Q: What surface of the target does the binder cover?

A: The target is a host attachment protein from Ferrimonas, possibly just one domain of it. The binder, a nanobody, covers one face of a helix and the strands and loops beside it. All structures and outcomes here come from computation, not from experiment.

Q: These are the sequences, each numbered sequentially rather than by an antibody scheme.

Target: MPDTWVLVADSCHARFFTNEQASGPIVEQYALTNPSGRLHRGDIVSDRQGHNRKGDMGHEAKAQQEGISRFASSVCETLEQARNEGELGKLYVVAPPQFLGELRKHQSTPLQKHVAQELGKNLATSDVDTIRDALPNRL

Starting nanobody: QVQLVESGGGLVQAGGSLRLSCAASGSYLTIYRMGWYRQAPGKQRELVAAIRISGKIDYADSVKGRFTLSRDNAKNTVYLQMNSLKPEDTAVYYCNVDTREDYWGQGTQVTVSS

Computed backbone of the complex, before any changes:
Amino acid sequence: MPDTWVLVADSCHARFFTNEQASGPIVEQYALTNPSGRLHRGDIVSDRQGHNRKGDMGHEAKAQQEGISRFASSVCETLEQARNEGELGKLYVVAPPQFLGELRKHQSTPLQKHVAQELGKNLATSDVDTIRDALPNRL
Amino acid sequence: QVQLVESGGGLVQAGGSLRLSCAASGSYLTIYRMGWYRQAPGKQRELVAAIRISGKIDYADSVKGRFTLSRDNAKNTVYLQMNSLKPEDTAVYYCNVDTREDYWGQGTQVTVSS
Repeated sequence: MPDTWVLVADSCHARFFTNEQASGPIVEQYALTNPSGRLHRGDIVSDRQGHNRKGDMGHEAKAQQEGISRFASSVCETLEQARNEGELGKLYVVAPPQFLGELRKHQSTPLQKHVAQELGKNLATSDVDTIRDALPNRL
Repeated sequence: QVQLVESGGGLVQAGGSLRLSCAASGSYLTIYRMGWYRQAPGKQRELVAAIRISGKIDYADSVKGRFTLSRDNAKNTVYLQMNSLKPEDTAVYYCNVDTREDYWGQGTQVTVSS
């Protein structure tokens, strides 16, 4: 049977773990980073009327969101490759709720069928023991 | 858009060792498989060893137990430790990186003298 996978991600990081034995450890196998994943809070440029343009904040937020969307697409493509090669068993997804939503937008129907559980937590920079403790005892 | 830097080839006597390295660089790299193929004169290119995202490694039967592939994900680098080299291992060794397209290194010559 193919291994269980655990994806632990946020908009900046995605870490891919495998688990061979349901009650056993997880092992980090691969990672992706998105240097554009953090929302930029740069200075707001006032116009001549002395107000901050909502469009300026929207433009920066829209550009950031496009980077996050591309990152979520890359994460899902990594999982799709594992699925196409017959290596993907059950999938656990651990990510903040907003990024879970981004991931779901890019998941194919067959990939979604592998998702056993989603956890709405940001553990992307946590050590492996913290991640394992947040998961069910049996994967 | 992927750039590959290979190193480590050369001439060695039978029974000796060499270590090959291949580093991949580029924007937004997702590397699905990375490893080494080889081609001897008059023969077709053949897999030597490759590592998948899952961490699983495929070895050619002729090198199992003698060659070890390892990966440093932080540097997008694979290393091929070649021990107990035989004259039959003489070939040009090519780094291969699969990122949705195949990228190939320029190749490095490994020559094993008897």

What is the expected outcome of the CDR2 change S54V?

A: Binding is likely impaired relative to the start. Binder S54 lies against target W5 and hydrogen-bonds to target E87 and, through the backbone, Q29. The mutant has no reliable pose. Valine adds a branch and removes the hydroxyl, and either could matter.

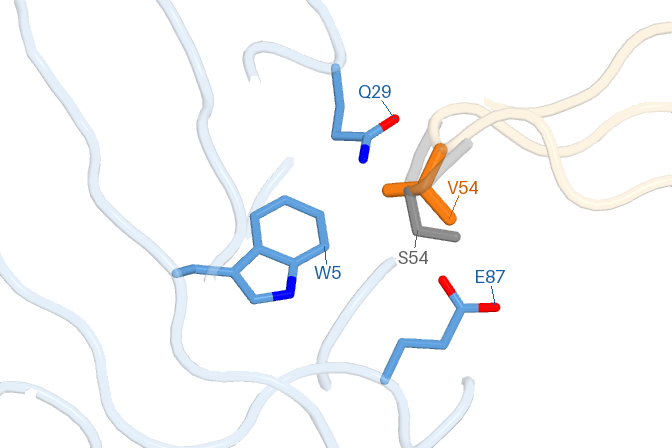
S54V near target W5, Q29 and E87, with the old side chain gray, the new one orange and target residues blue. These views use one predicted model apiece and draw its polar contacts as dashes; only those that persist from model to model count as bonds in the text.

Q: Does I53S, next door, bring stronger predicted binding?

A: No, predicted binding weakens. Binder I53 nestles among target W5, Y30 and T78, whereas the serine mutant cannot be placed with confidence. Serine is probably too small and polar to cover that largely hydrophobic patch.

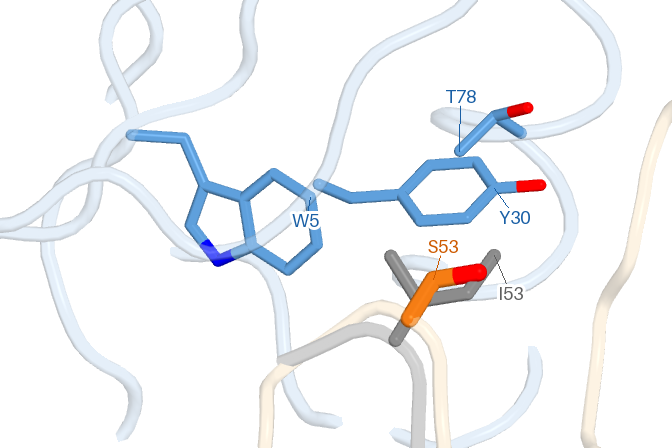
I53S with target W5, Y30 and T78.

Q: Quick check on R52H in CDR2: gain, loss or wash?

A: A predicted loss. Binder R52 forms a salt bridge with target E87, and with histidine the pose becomes uncertain. Being shorter and mostly uncharged, histidine is presumably a poor substitute.

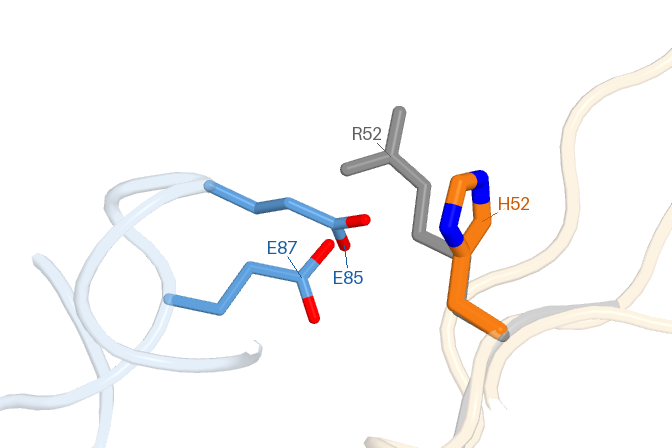
R52H beside target E85 and E87.

Q: What is expected of Y32G in CDR1 together with S54D?

A: Likely far weaker binding, with no dependable pose. Glycine removes the ring that rests on target Q81, while aspartate would put a negative charge near target E87. The blame cannot be divided between them.

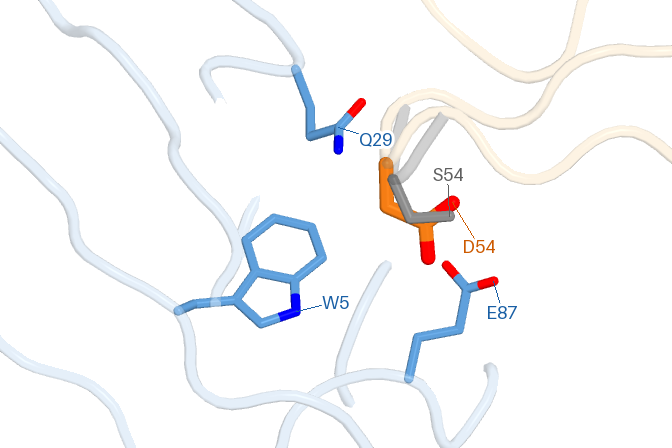
S54D laid onto the earlier design's pose, with target W5, Q29 and E87.

Q: Do T30V and Y32F, both in CDR1, strengthen predicted binding?

A: Yes, greatly, and this mutant becomes the best design so far. Binder T30 only grazes target Y30, L32, S74 and T78, but valine sits firmly against the last three. Binder F32 keeps target Q81 and adds E77. Elsewhere, binder Y28 gains a hydrogen bond to target N34, and binder I53 reaches target Q81. Trading threonine's hydroxyl for a methyl plausibly improves the fit, though this pair alone cannot assign credit.

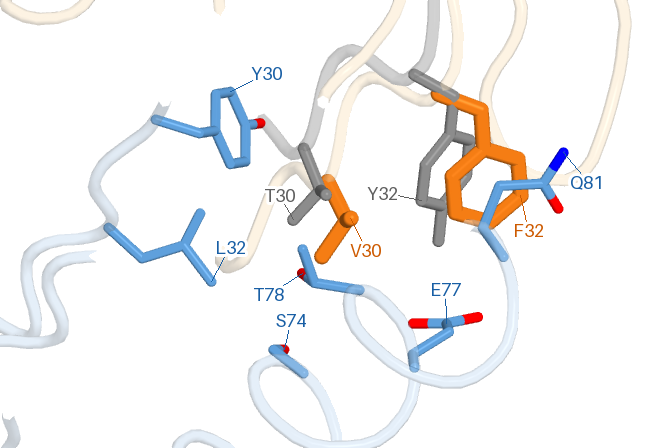
T30V and Y32F with target Y30, L32, S74, E77, T78 and Q81.

Q: Building on that, is V30Q a gain, a loss or a wash?

A: A predicted loss. Glutamine still touches target L32 and S74, and it hydrogen-bonds to target T78 and the S74 backbone. However, valine's nonpolar contact with T78 goes, as does binder Y28's bond to target N34. The new bonds apparently do not repay burying a longer, polar side chain.

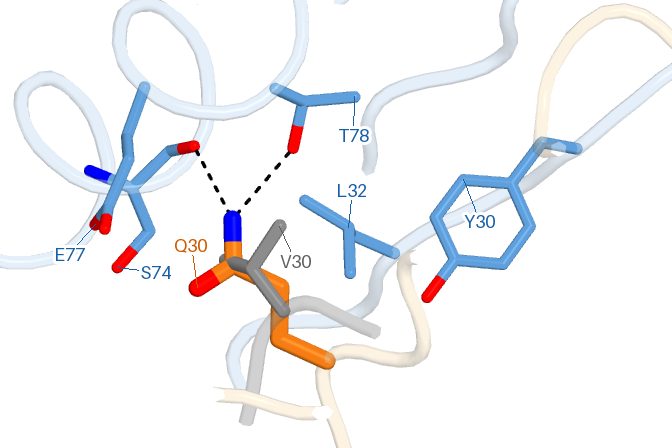
V30Q with target Y30, L32, S74, E77 and T78.

Q: What is the expected outcome of F32R?

A: Binding is likely comparable to the best design so far, so F32 stays. Phenylalanine touches target E77 and Q81. Arginine keeps only Q81 and, despite its charge, forms no salt bridge with E77. The contacts don't explain why losing one costs so little.

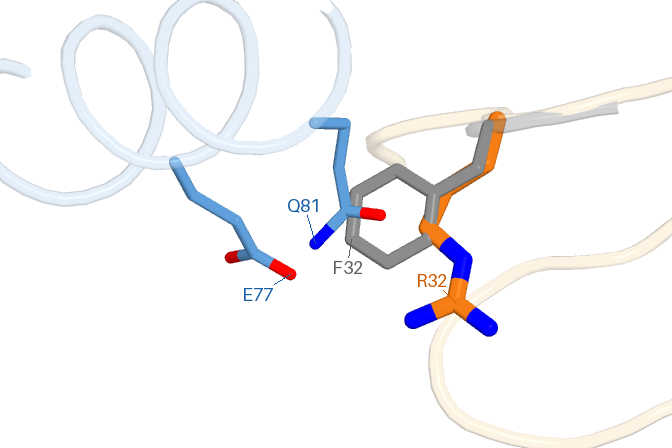
F32R beside target E77 and Q81.

Q: Does Y28F in CDR1 bring stronger predicted binding?

A: Yes, and the change is kept. Tyrosine hydrogen-bonds to target N34 and leans on R70 and F71. Phenylalanine gives up the bond, holds both other contacts and adds target G67. Without the hydroxyl, the ring seems to settle better against the helix.

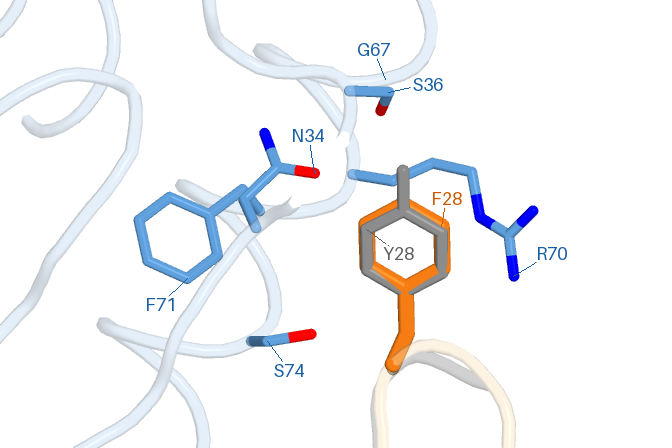
Y28F with target N34, S36, G67, R70, F71 and S74.

Q: Gain, loss or wash for G55D in CDR2?

A: A large predicted loss. Binder G55 only brushes target Q29, yet the mutant has no trustworthy pose. So slight a contact doesn't explain this. The loop may need a backbone shape that glycine adopts easily, or may not tolerate the charge.

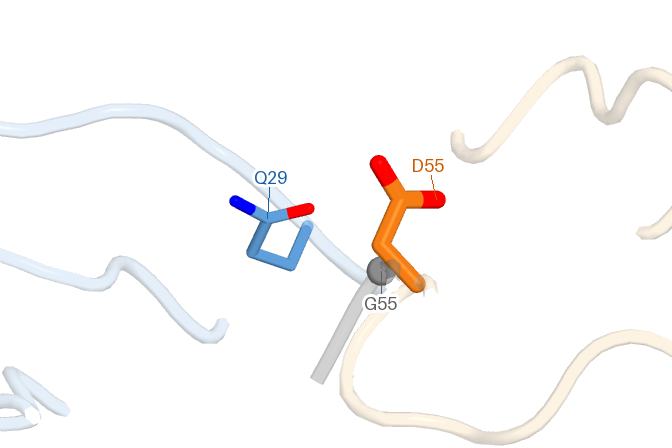
G55D beside target Q29.

Q: What is expected of F28L combined with V30L?

A: Binding is likely impaired relative to the best design so far. At binder position 28, leucine keeps no consistent contact where the ring covers target G67, R70 and F71. At position 30, it holds target L32 and S74 but trades T78 for E77. Either change could be responsible.

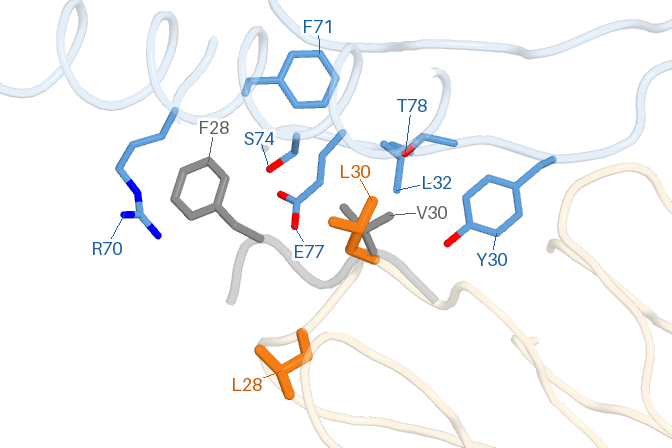
F28L and V30L with target Y30, L32, R70, F71, S74, E77 and T78.

Q: Do R52N and I53S together strengthen predicted binding?

A: No, it weakens sharply, and the pose is unresolved. The pair removes both the charge that meets target E87 and the hydrophobic side chain lying on target W5, Y30, T78 and Q81.

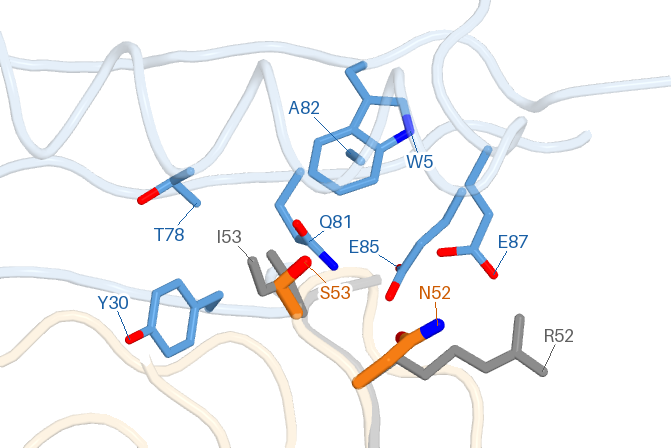
R52N and I53S laid onto the earlier design's pose, with target W5, Y30, T78, Q81, A82, E85 and E87.

Q: And I53S alone, now in the best design so far: gain, loss or wash?

A: A large predicted loss, again without a reliable pose. Giving up isoleucine's contacts with target W5, Y30, T78 and Q81 appears sufficient for a steep drop, even with binder R52 present and CDR1 improved.

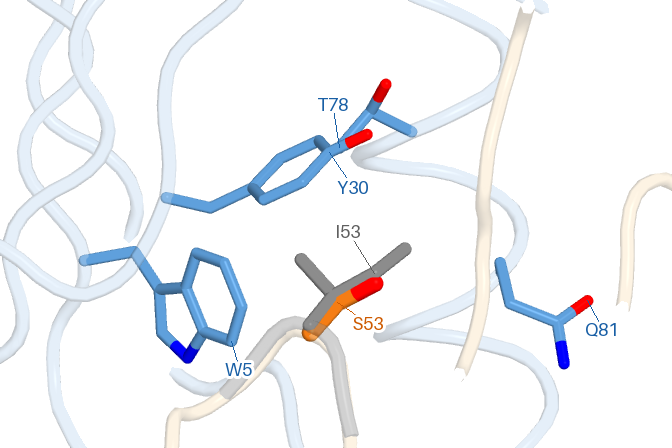
I53S laid onto the earlier design's pose, with target W5, Y30, T78 and Q81.

Q: What is the expected outcome of F32Y, which restores the starting residue?

A: Binding is likely improved, making this the best design so far. The ring still rests on target E77 and Q81, and tyrosine adds a hydrogen bond to E77, a natural partner for its hydroxyl. Binder V30 now touches E77 too. This suggests that T30V drove the earlier paired gain.

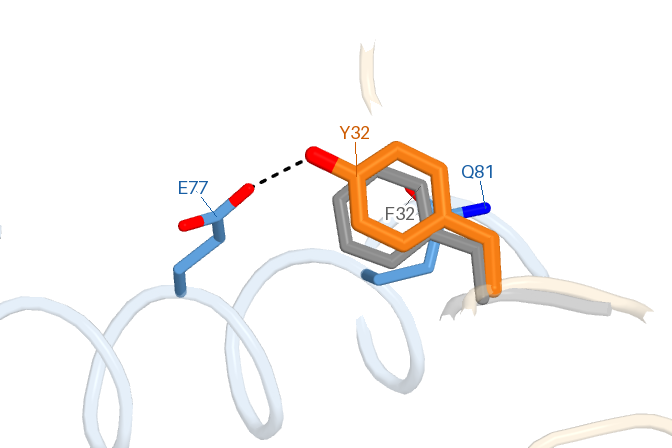
F32Y beside target E77 and Q81.

Q: Does V30F bring stronger predicted binding?

A: No, predicted binding is far weaker. The ring keeps target L32, S74 and E77 but loses T78. Binder F28 also lets go of target G67 and R70, and binder I53 of target Q81. The extra bulk probably pushes neighbouring residues off the helix.

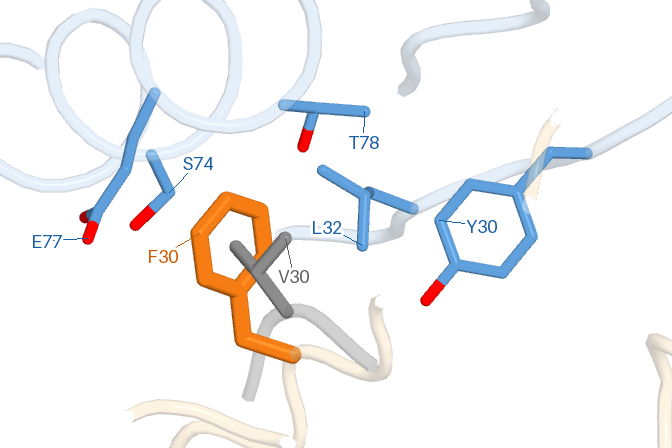
V30F with target Y30, L32, S74, E77 and T78.

Q: Quick check on R52L: gain, loss or wash?

A: A predicted loss. In the best design so far, binder R52 forms salt bridges with both target E85 and E87, whereas leucine merely skims E85. Binder S54 and K56 come to rest against E87, but S54 loses its hydrogen bond there. As with histidine, a long, positive side chain seems to be what is missing.

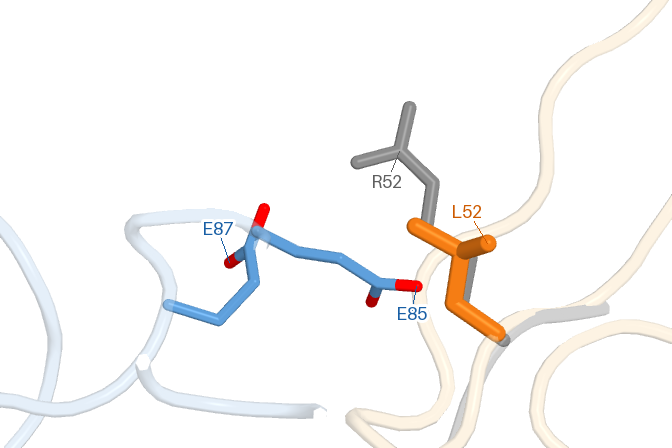
R52L beside target E85 and E87.

Q: What is expected of S54L?

A: Likely far weaker binding, with no credible pose. Serine touches target W5 and hydrogen-bonds to E87. Leucine, like valine, is larger and lacks the hydroxyl, so crowding, the lost bond or both may be at fault.

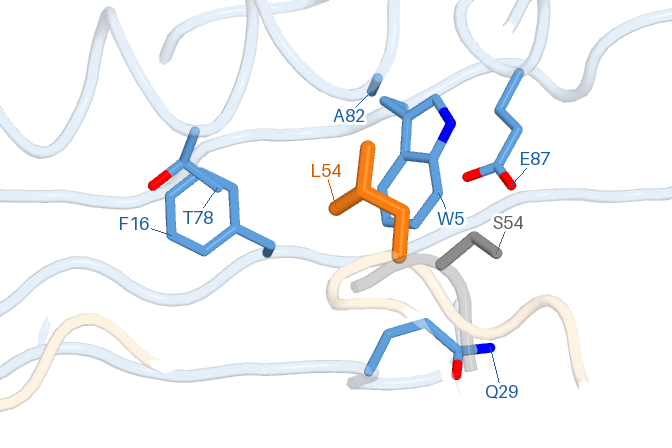
S54L with target W5, F16, Q29, T78, A82 and E87.

Q: Which design is best overall?

A: The one carrying Y28F and T30V, with tyrosine back at position 32. Its interface is confidently modelled, and it is predicted to bind far better than the start.

Final nanobody: QVQLVESGGGLVQAGGSLRLSCAASGSFLVIYRMGWYRQAPGKQRELVAAIRISGKIDYADSVKGRFTLSRDNAKNTVYLQMNSLKPEDTAVYYCNVDTREDYWGQGTQVTVSS

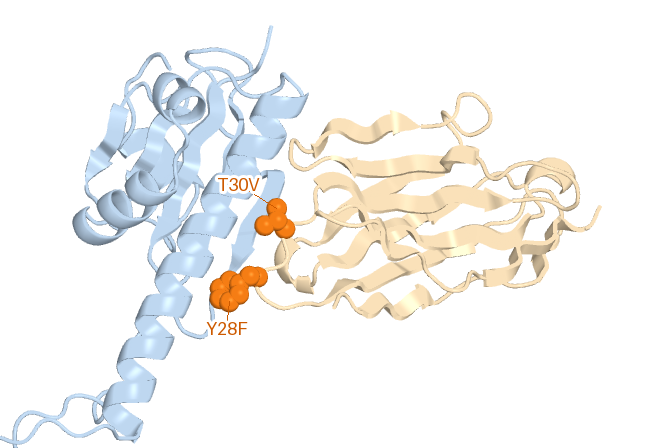
The final complex, with the target pale blue, the binder pale orange and the side chains that differ from the start as orange spheres.

Q: What does this target want from a binder?

A: In CDR1, the predictions favor phenylalanine at 28 against target G67, R70 and F71, compact nonpolar valine at 30 among target L32, S74, E77 and T78, and tyrosine at 32 bonding to target E77. In CDR2, they favor arginine at 52 for target E85 and E87, hydrophobic isoleucine at 53 over target W5, Y30, T78 and Q81, small polar serine at 54, and glycine at 55.

Other modelled contacts go untested. Binder I31, R71 and N73 make backbone-mediated hydrogen bonds with the target strand at Q29 and Y30, and binder R100 pairs with target E77, though it sits near the like-charged target R70.

The predictions argue against long or bulky side chains at binder position 30, losing the charge at 52, serine at 53, larger nonpolar residues at 54 and aspartate at 55. An extra hydrogen bond is favored at 32, where the ring keeps its contacts, but not at 28 or 30, where a close nonpolar fit seems to matter more.